Changing a minibinder against the ribonuclease P protein component

The target was the ribonuclease P protein component.

Target sequence: MKFTFGKKDKLKSQKLIERLFLEGKSVSAYPLRLVYLQTNFDDGSTLKTGVSVSKRNFKSAVHRNRIKRLLRESYRLNKRLYFNNITTSYALMILYIGKDKPDYDTVNTKMKTVLSSFLEKISRD

Starting binder sequence: NEEEEKRRFAKVLRAVARAKSIKEAIKILDKGIDEFEKRGISSETSQALQGLEILADEKEEELNQ

Computed backbone of the complex, before any changes:
Amino acid sequence: MKFTFGKKDKLKSQKLIERLFLEGKSVSAYPLRLVYLQTNFDDGSTLKTGVSVSKRNFKSAVHRNRIKRLLRESYRLNKRLYFNNITTSYALMILYIGKDKPDYDTVNTKMKTVLSSFLEKISRD
Amino acid sequence: NEEEEKRRFAKVLRAVARAKSIKEAIKILDKGIDEFEKRGISSETSQALQGLEILADEKEEELNQ
């Protein structure tokens, strides 16, 4: 099983990020929140995913980048197990909304929870 | 309320679209974030504020490339 999270998988479009936060829906598993929007991608991707950390909770760019790395690592290792049957295209943004620096185990536990909540939410839609 | 927050978000984005540099865009986004905070709005509960923070962070990364 290939655990990848390359450039094609990453959410980079400013206009799409704007739509995501204007129109998107969300699920939460504190300290993670996942915002999502159903959309199509020109490159044929099914999912594009970004990660973010609040500048107001973490003023240091070094700390924010470390937390982003934890989010990306956890997402990369979990996405195939959770998204193997997804057929509708989504833009996703995974946010760290906690105020304390997390460890990987906390991030990974809540990543699994938030991805499961997302799948449950979209199955009902 | 959420509708007013989305309206404020959209207003900041329109101003960002008129910015003439990445540095100006960052200043506009940071000012918008500060205005949300002055109103007592938390990034934990506001999707609009979360969006502004993400866009500001992305612009800072863009500036450093």

All structures here were modeled, so every effect on binding is a prediction rather than a measurement.

After the first change, Glu53→Leu in helix 3, the binder was predicted to bind more loosely. The glutamate had rested against the target's Ser54 and hydrogen-bonded to it. A leucine side chain cannot make that bond, which may explain the loss, although its own placement was uncertain. The starting design remained the parent, the best design so far and the basis for the next round.

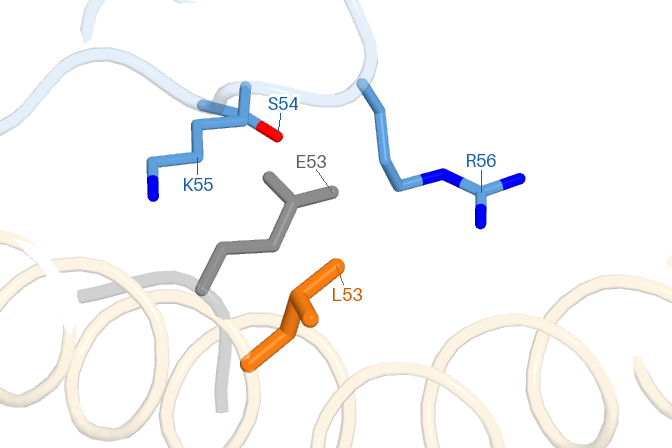
Glu53→Leu near target Ser54, Lys55 and Arg56, with the old side chain gray, the new one orange and target residues blue. Each close-up shows one of several predicted models, with close polar atoms joined by dashes; some don't hold up in repeat predictions, and the text doesn't count them.

Gln50→Asn, also in helix 3, was computed to be unfavorable for binding. Both amides lay against the target's Phe21 and Leu95, but with the shorter one, binder Leu55 lost touch with target Glu18. The cost may therefore have been indirect. The change was dropped.

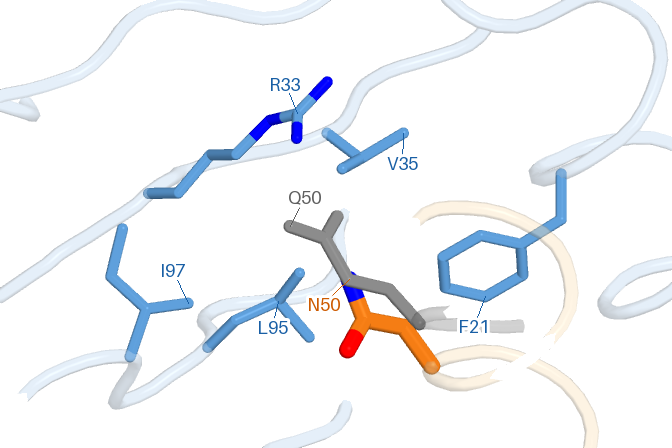
Gln50→Asn with target Phe21, Arg33 and Leu95.

The Leu55→Thr form of the binder was predicted to grip the target far less tightly. From helix 3, the leucine had covered Ile17 and Glu18 on a target helix. Threonine could not be placed reliably, but being shorter and more polar, it probably could not replace that nonpolar contact. Leucine stayed.

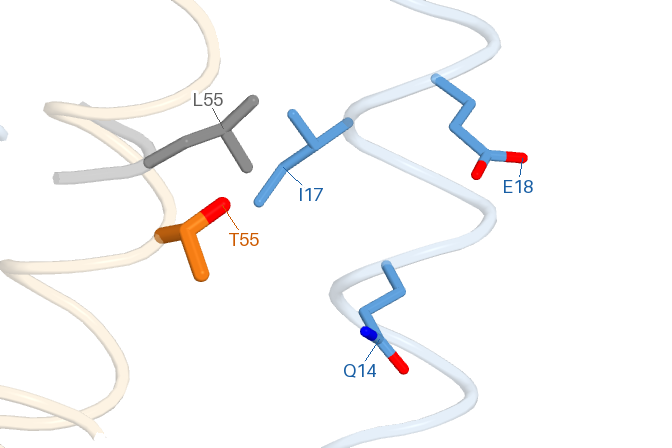
Leu55→Thr with target Gln14, Ile17 and Glu18.

With Leu49→Tyr in helix 3, the binder was expected to bind the target far more readily. The leucine had made no lasting contact, and the tyrosine only grazed target Arg56. Elsewhere, however, the binder's Thr45 backbone and Gln50 gained hydrogen bonds to target Arg33, and its Glu53 gained one to the backbone of target Lys55, while its Glu37 stopped leaning on Arg56. The larger ring may have helped by adjusting how its neighbors sat. This design became the parent.

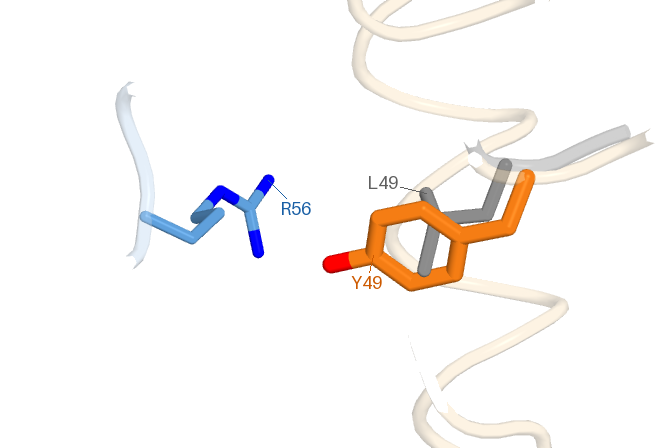
Leu49→Tyr with target Arg56.

In this new parent, Asp57→Pro in helix 3 reduced predicted binding. The aspartate by now only brushed target Val53 and Lys55, and proline made no consistent contact. Binder Asp34 lost its salt bridge to target Arg56, and binder Glu53 its bond to the Lys55 backbone. Proline lacks the backbone hydrogen that a helix relies on and may have distorted this one. It was not kept.

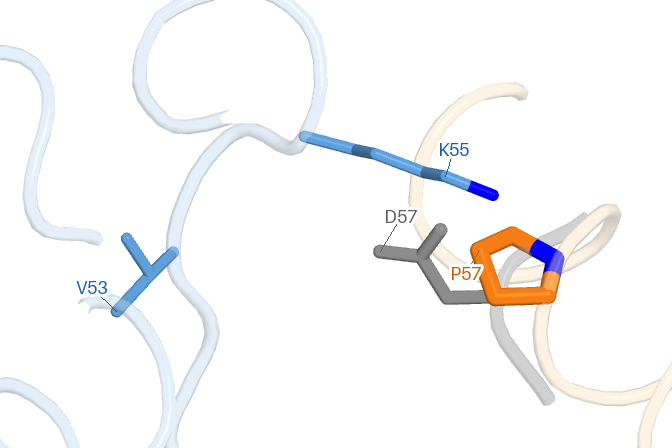
Asp57→Pro with target Val53 and Lys55.

When Gln47→Arg was applied to helix 3, modeled binding went down sharply. The glutamine had lain on target Phe21 and hydrogen-bonded to the target's Arg33 and the backbone of its Phe21 and Gly24. Arginine kept only the Gly24 bond and lay along target Lys25, while binder Thr45 and Gln50 lost their hold on Arg33. A longer, positive side chain plausibly upset the network around that arginine, and new contacts elsewhere did not compensate. The parent was retained.

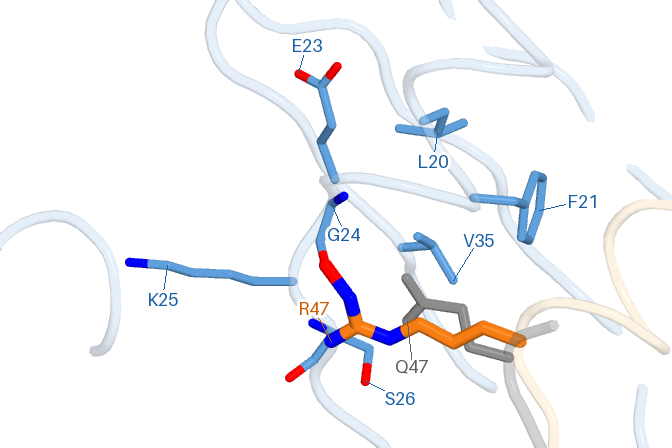
Gln47→Arg with target Phe21, Gly24 and Lys25.

After Asp57→Gln, the binder was predicted to bind more tightly. Where aspartate had hardly reached the target, glutamine hydrogen-bonded to the backbone of target Val53 and to Lys68. Its extra length and its amide, which both donates and accepts hydrogen bonds, probably suited these partners, and unlike proline it sits comfortably in a helix. The change was carried forward.

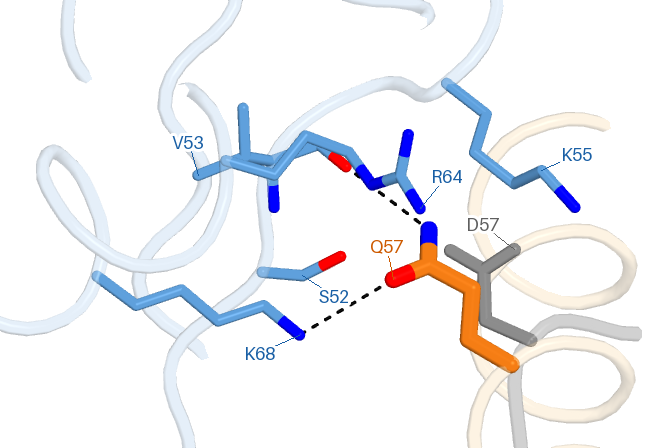
Asp57→Gln with target Val53, Lys55 and Lys68.

Phe9→Gln, in helix 1, had essentially no computed effect on binding. The ring had touched target Phe21 and Leu22. Glutamine kept only Leu22, which binder Leu13 now also reached, perhaps making up the difference. The parent kept its phenylalanine.

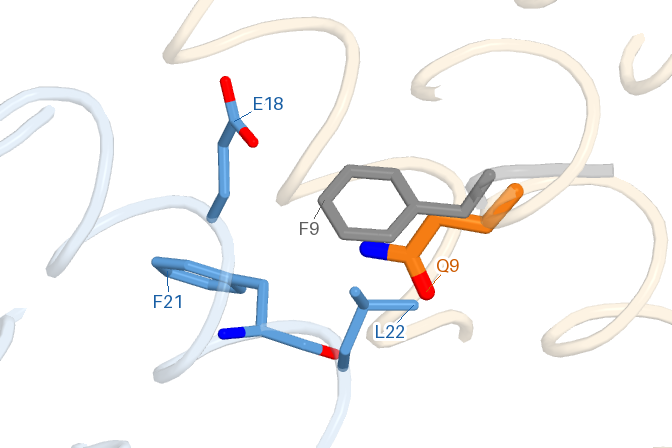
Phe9→Gln with target Glu18, Phe21 and Leu22.

The Gln47→Tyr form was modeled as gripping the target much less tightly. Tyrosine spread over target Phe21, Ser26 and Val35 and kept the Gly24 backbone bond, but gave up the bonds to Arg33 and the Phe21 backbone. Binder Thr45 also let go of Arg33, as it had with arginine here. Both results suggested that glutamine's hydrogen bonds mattered more than added bulk, and it stayed.

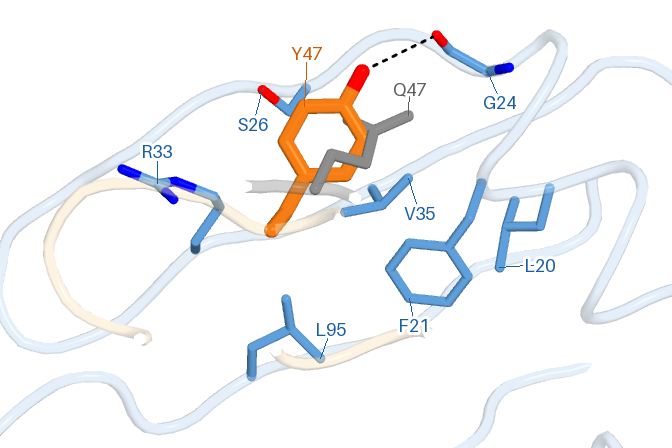
Gln47→Tyr with target Phe21, Gly24, Ser26, Arg33 and Val35.

Carrying Leu13→Asn in helix 1, the binder was expected to bind less readily. Both side chains touched target Glu18, and binder Phe9 gained a contact with it, so the contacts did not explain the decline. Asparagine's poor fit to helices is one possibility. The change was discarded.

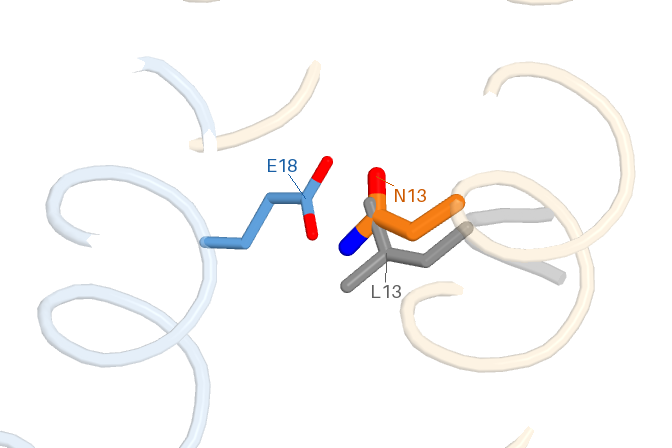
Leu13→Asn with target Glu18.

In this binder, Glu37→Gln in helix 2 did not appreciably alter predicted binding. A salt bridge with target Arg56 gave way to a glancing touch, and binder Glu53 lost contacts with target Ser54 and Lys55. The charge pair apparently added little, as is common where water competes for both partners. The parent stood.

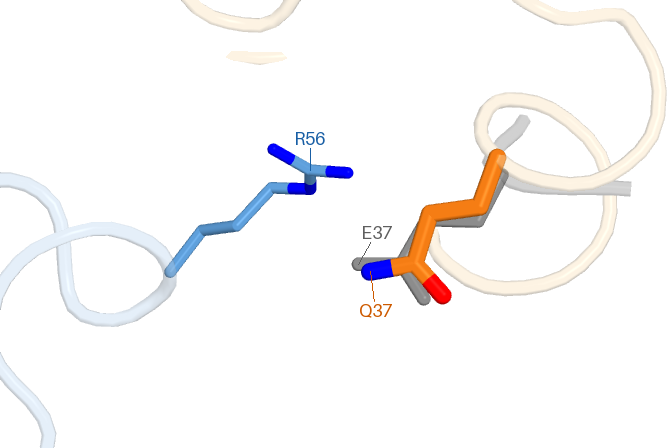
Glu37→Gln with target Arg56.

When Glu53→Gln was applied, computed binding stayed about flat. The glutamate had lain against target Ser54 and Lys55 and bonded to the backbone of Lys55 and Arg56. Glutamine bonded to Ser54 instead, while binder Gln57 picked up the Lys55 backbone. Taken with the earlier leucine, this suggested that the target loop favored a hydrogen-bonding partner, charged or not. Glutamate was retained.

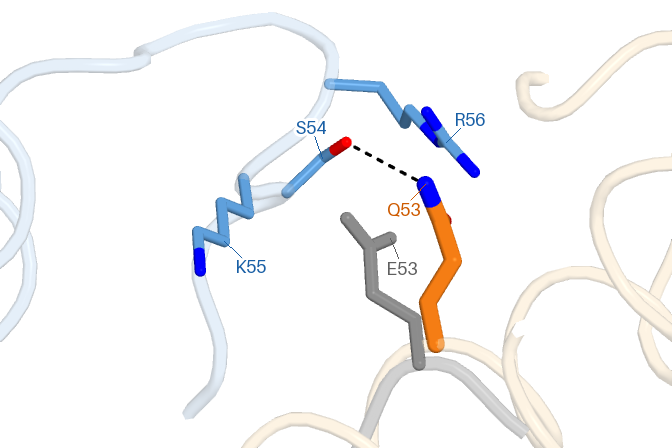
Glu53→Gln with target Ser54, Lys55 and Arg56.

After Glu58→Leu in helix 3, the binder was predicted to bind more tightly. It exchanged a salt bridge with target Lys12 for close contact with target Gln14. Even polar side chains have carbon stretches that leucine can cover, and this may have been worth more than the charge pair. This design became the parent.

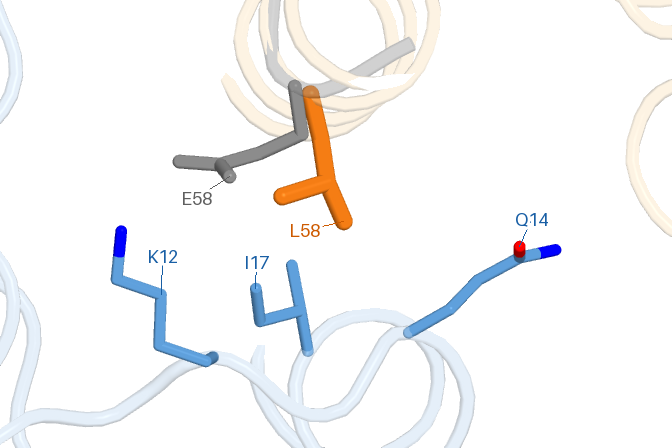
Glu58→Leu with target Lys12, Gln14 and Ile17.

Leu13→Ala in helix 1, together with Ile54→Val and Ala56→His in helix 3, was computed to be favorable. Ala13 still touched target Glu18. Val54 kept the target's Phe21 and Met93, left Ser52 and Leu95, and reached Ile17. His56 skimmed target Lys55, where alanine had made no steady contact. Helix 1 also gained contacts, from Lys6 and Ala10 to target Leu22 and from Phe9 to Glu18. Smaller side chains may have let the surfaces settle closer, but no single change could be credited. All three entered the parent.

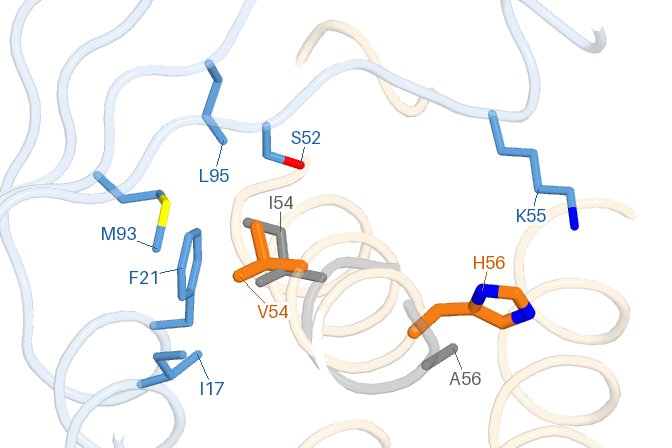
Ile54→Val and Ala56→His with target Ile17, Phe21, Lys55 and Met93.

The Glu60→Arg form was predicted to grip the target about as tightly as the parent. Late in helix 3, a salt bridge with target Lys55 was replaced by a positive charge near the target's Lys55 and Arg64. The contacts did not explain why this was tolerated, though flexible side chains in water may avoid much of the repulsion. The change was not adopted.

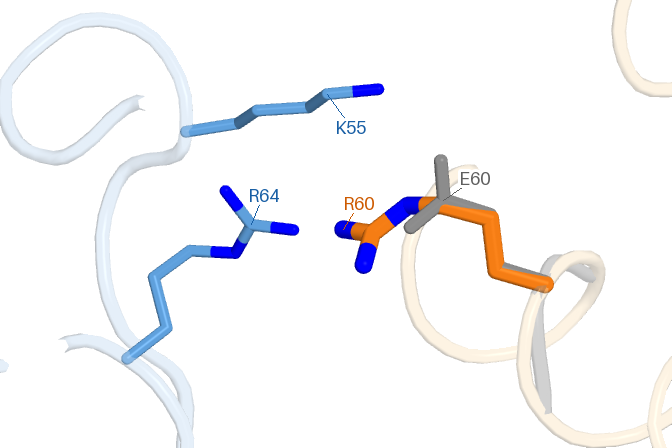
Glu60→Arg with target Lys55 and Arg64.

Given Gln50→Asn again, now in the current parent, the binder was expected to bind much as before. Asparagine kept the contacts with target Phe21 and Leu95 and the hydrogen bond to Arg33. The binder's Asp30 and Ile33 also engaged target Arg56, and its Ser43 bonded to target Asn57. The same change had been unfavorable earlier, so its cost seemed to depend on its surroundings. Glutamine stayed.

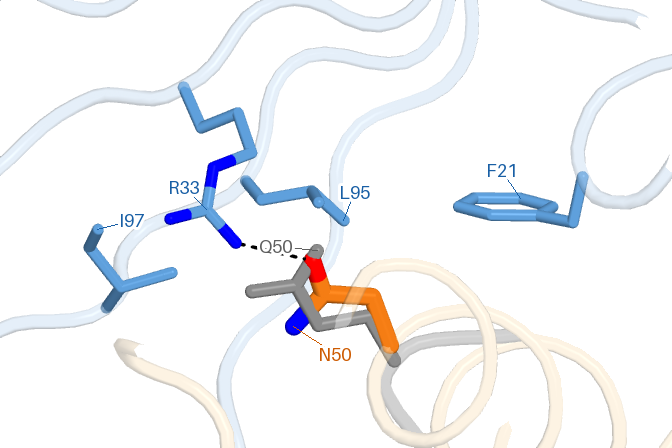
Gln50→Asn with target Phe21, Arg33, Leu95 and Ile97.

In this binder, Gly51→Ala in helix 3 reduced modeled binding. Alanine pressed on target Phe21, which glycine had scarcely reached, but binder Gln50 lost its contact with that ring and binder Gln47 its bond to the target's Gly24 backbone. The added methyl may have wedged apart a close fit. The parent kept its glycine.

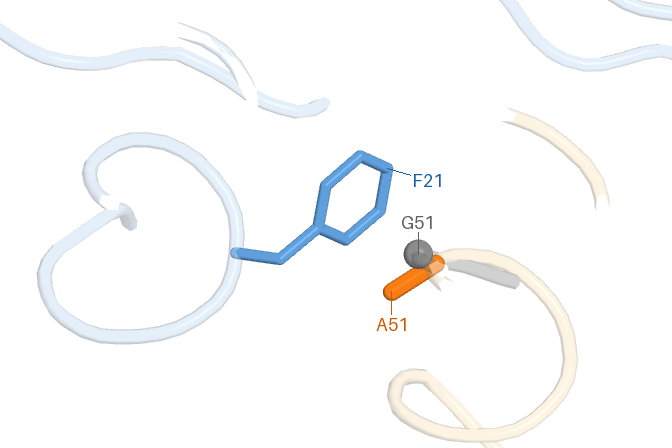
Gly51→Ala with target Phe21.

The best design overall carried Leu13→Ala, Leu49→Tyr, Ile54→Val, Ala56→His, Asp57→Gln and Glu58→Leu. It was predicted to bind far better than the starting design, and its interface was modeled with confidence.

Final binder sequence: NEEEEKRRFAKVARAVARAKSIKEAIKILDKGIDEFEKRGISSETSQAYQGLEVLHQLKEEELNQ

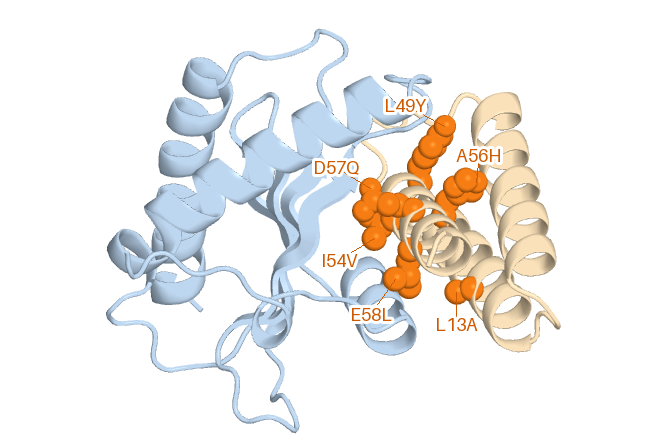
The final complex, with the target pale blue, the binder pale orange and the side chains that differ from the start as orange spheres.

Against this target, the predictions favored an interface carried by binder helix 3, with helix 1 resting on the target's Glu18, Phe21 and Leu22. They favored nonpolar side chains at binder positions 54, 55 and 58: valine on the target's Ile17, Phe21 and Met93, leucine on Ile17, and leucine along Lys12 and Gln14. Around these they favored hydrogen bonding, above all from Gln47 to the target backbone and Arg33. Gln57 served the target's Val51, Ser52 and Lys68 in the final model, an amide at 50 met target Arg33, and glutamate or glutamine at 53 suited the target's Ser54 loop. Tyrosine at 49 was strongly favored despite little direct contact.

Individual salt bridges from binder positions 37, 58 and 60 appeared dispensable, even though their partners were positive. The predictions argued most strongly against arginine or tyrosine at 47 and threonine at 55, and also against leucine at 53, proline at 57, asparagine at 13 and even an added methyl at Gly51.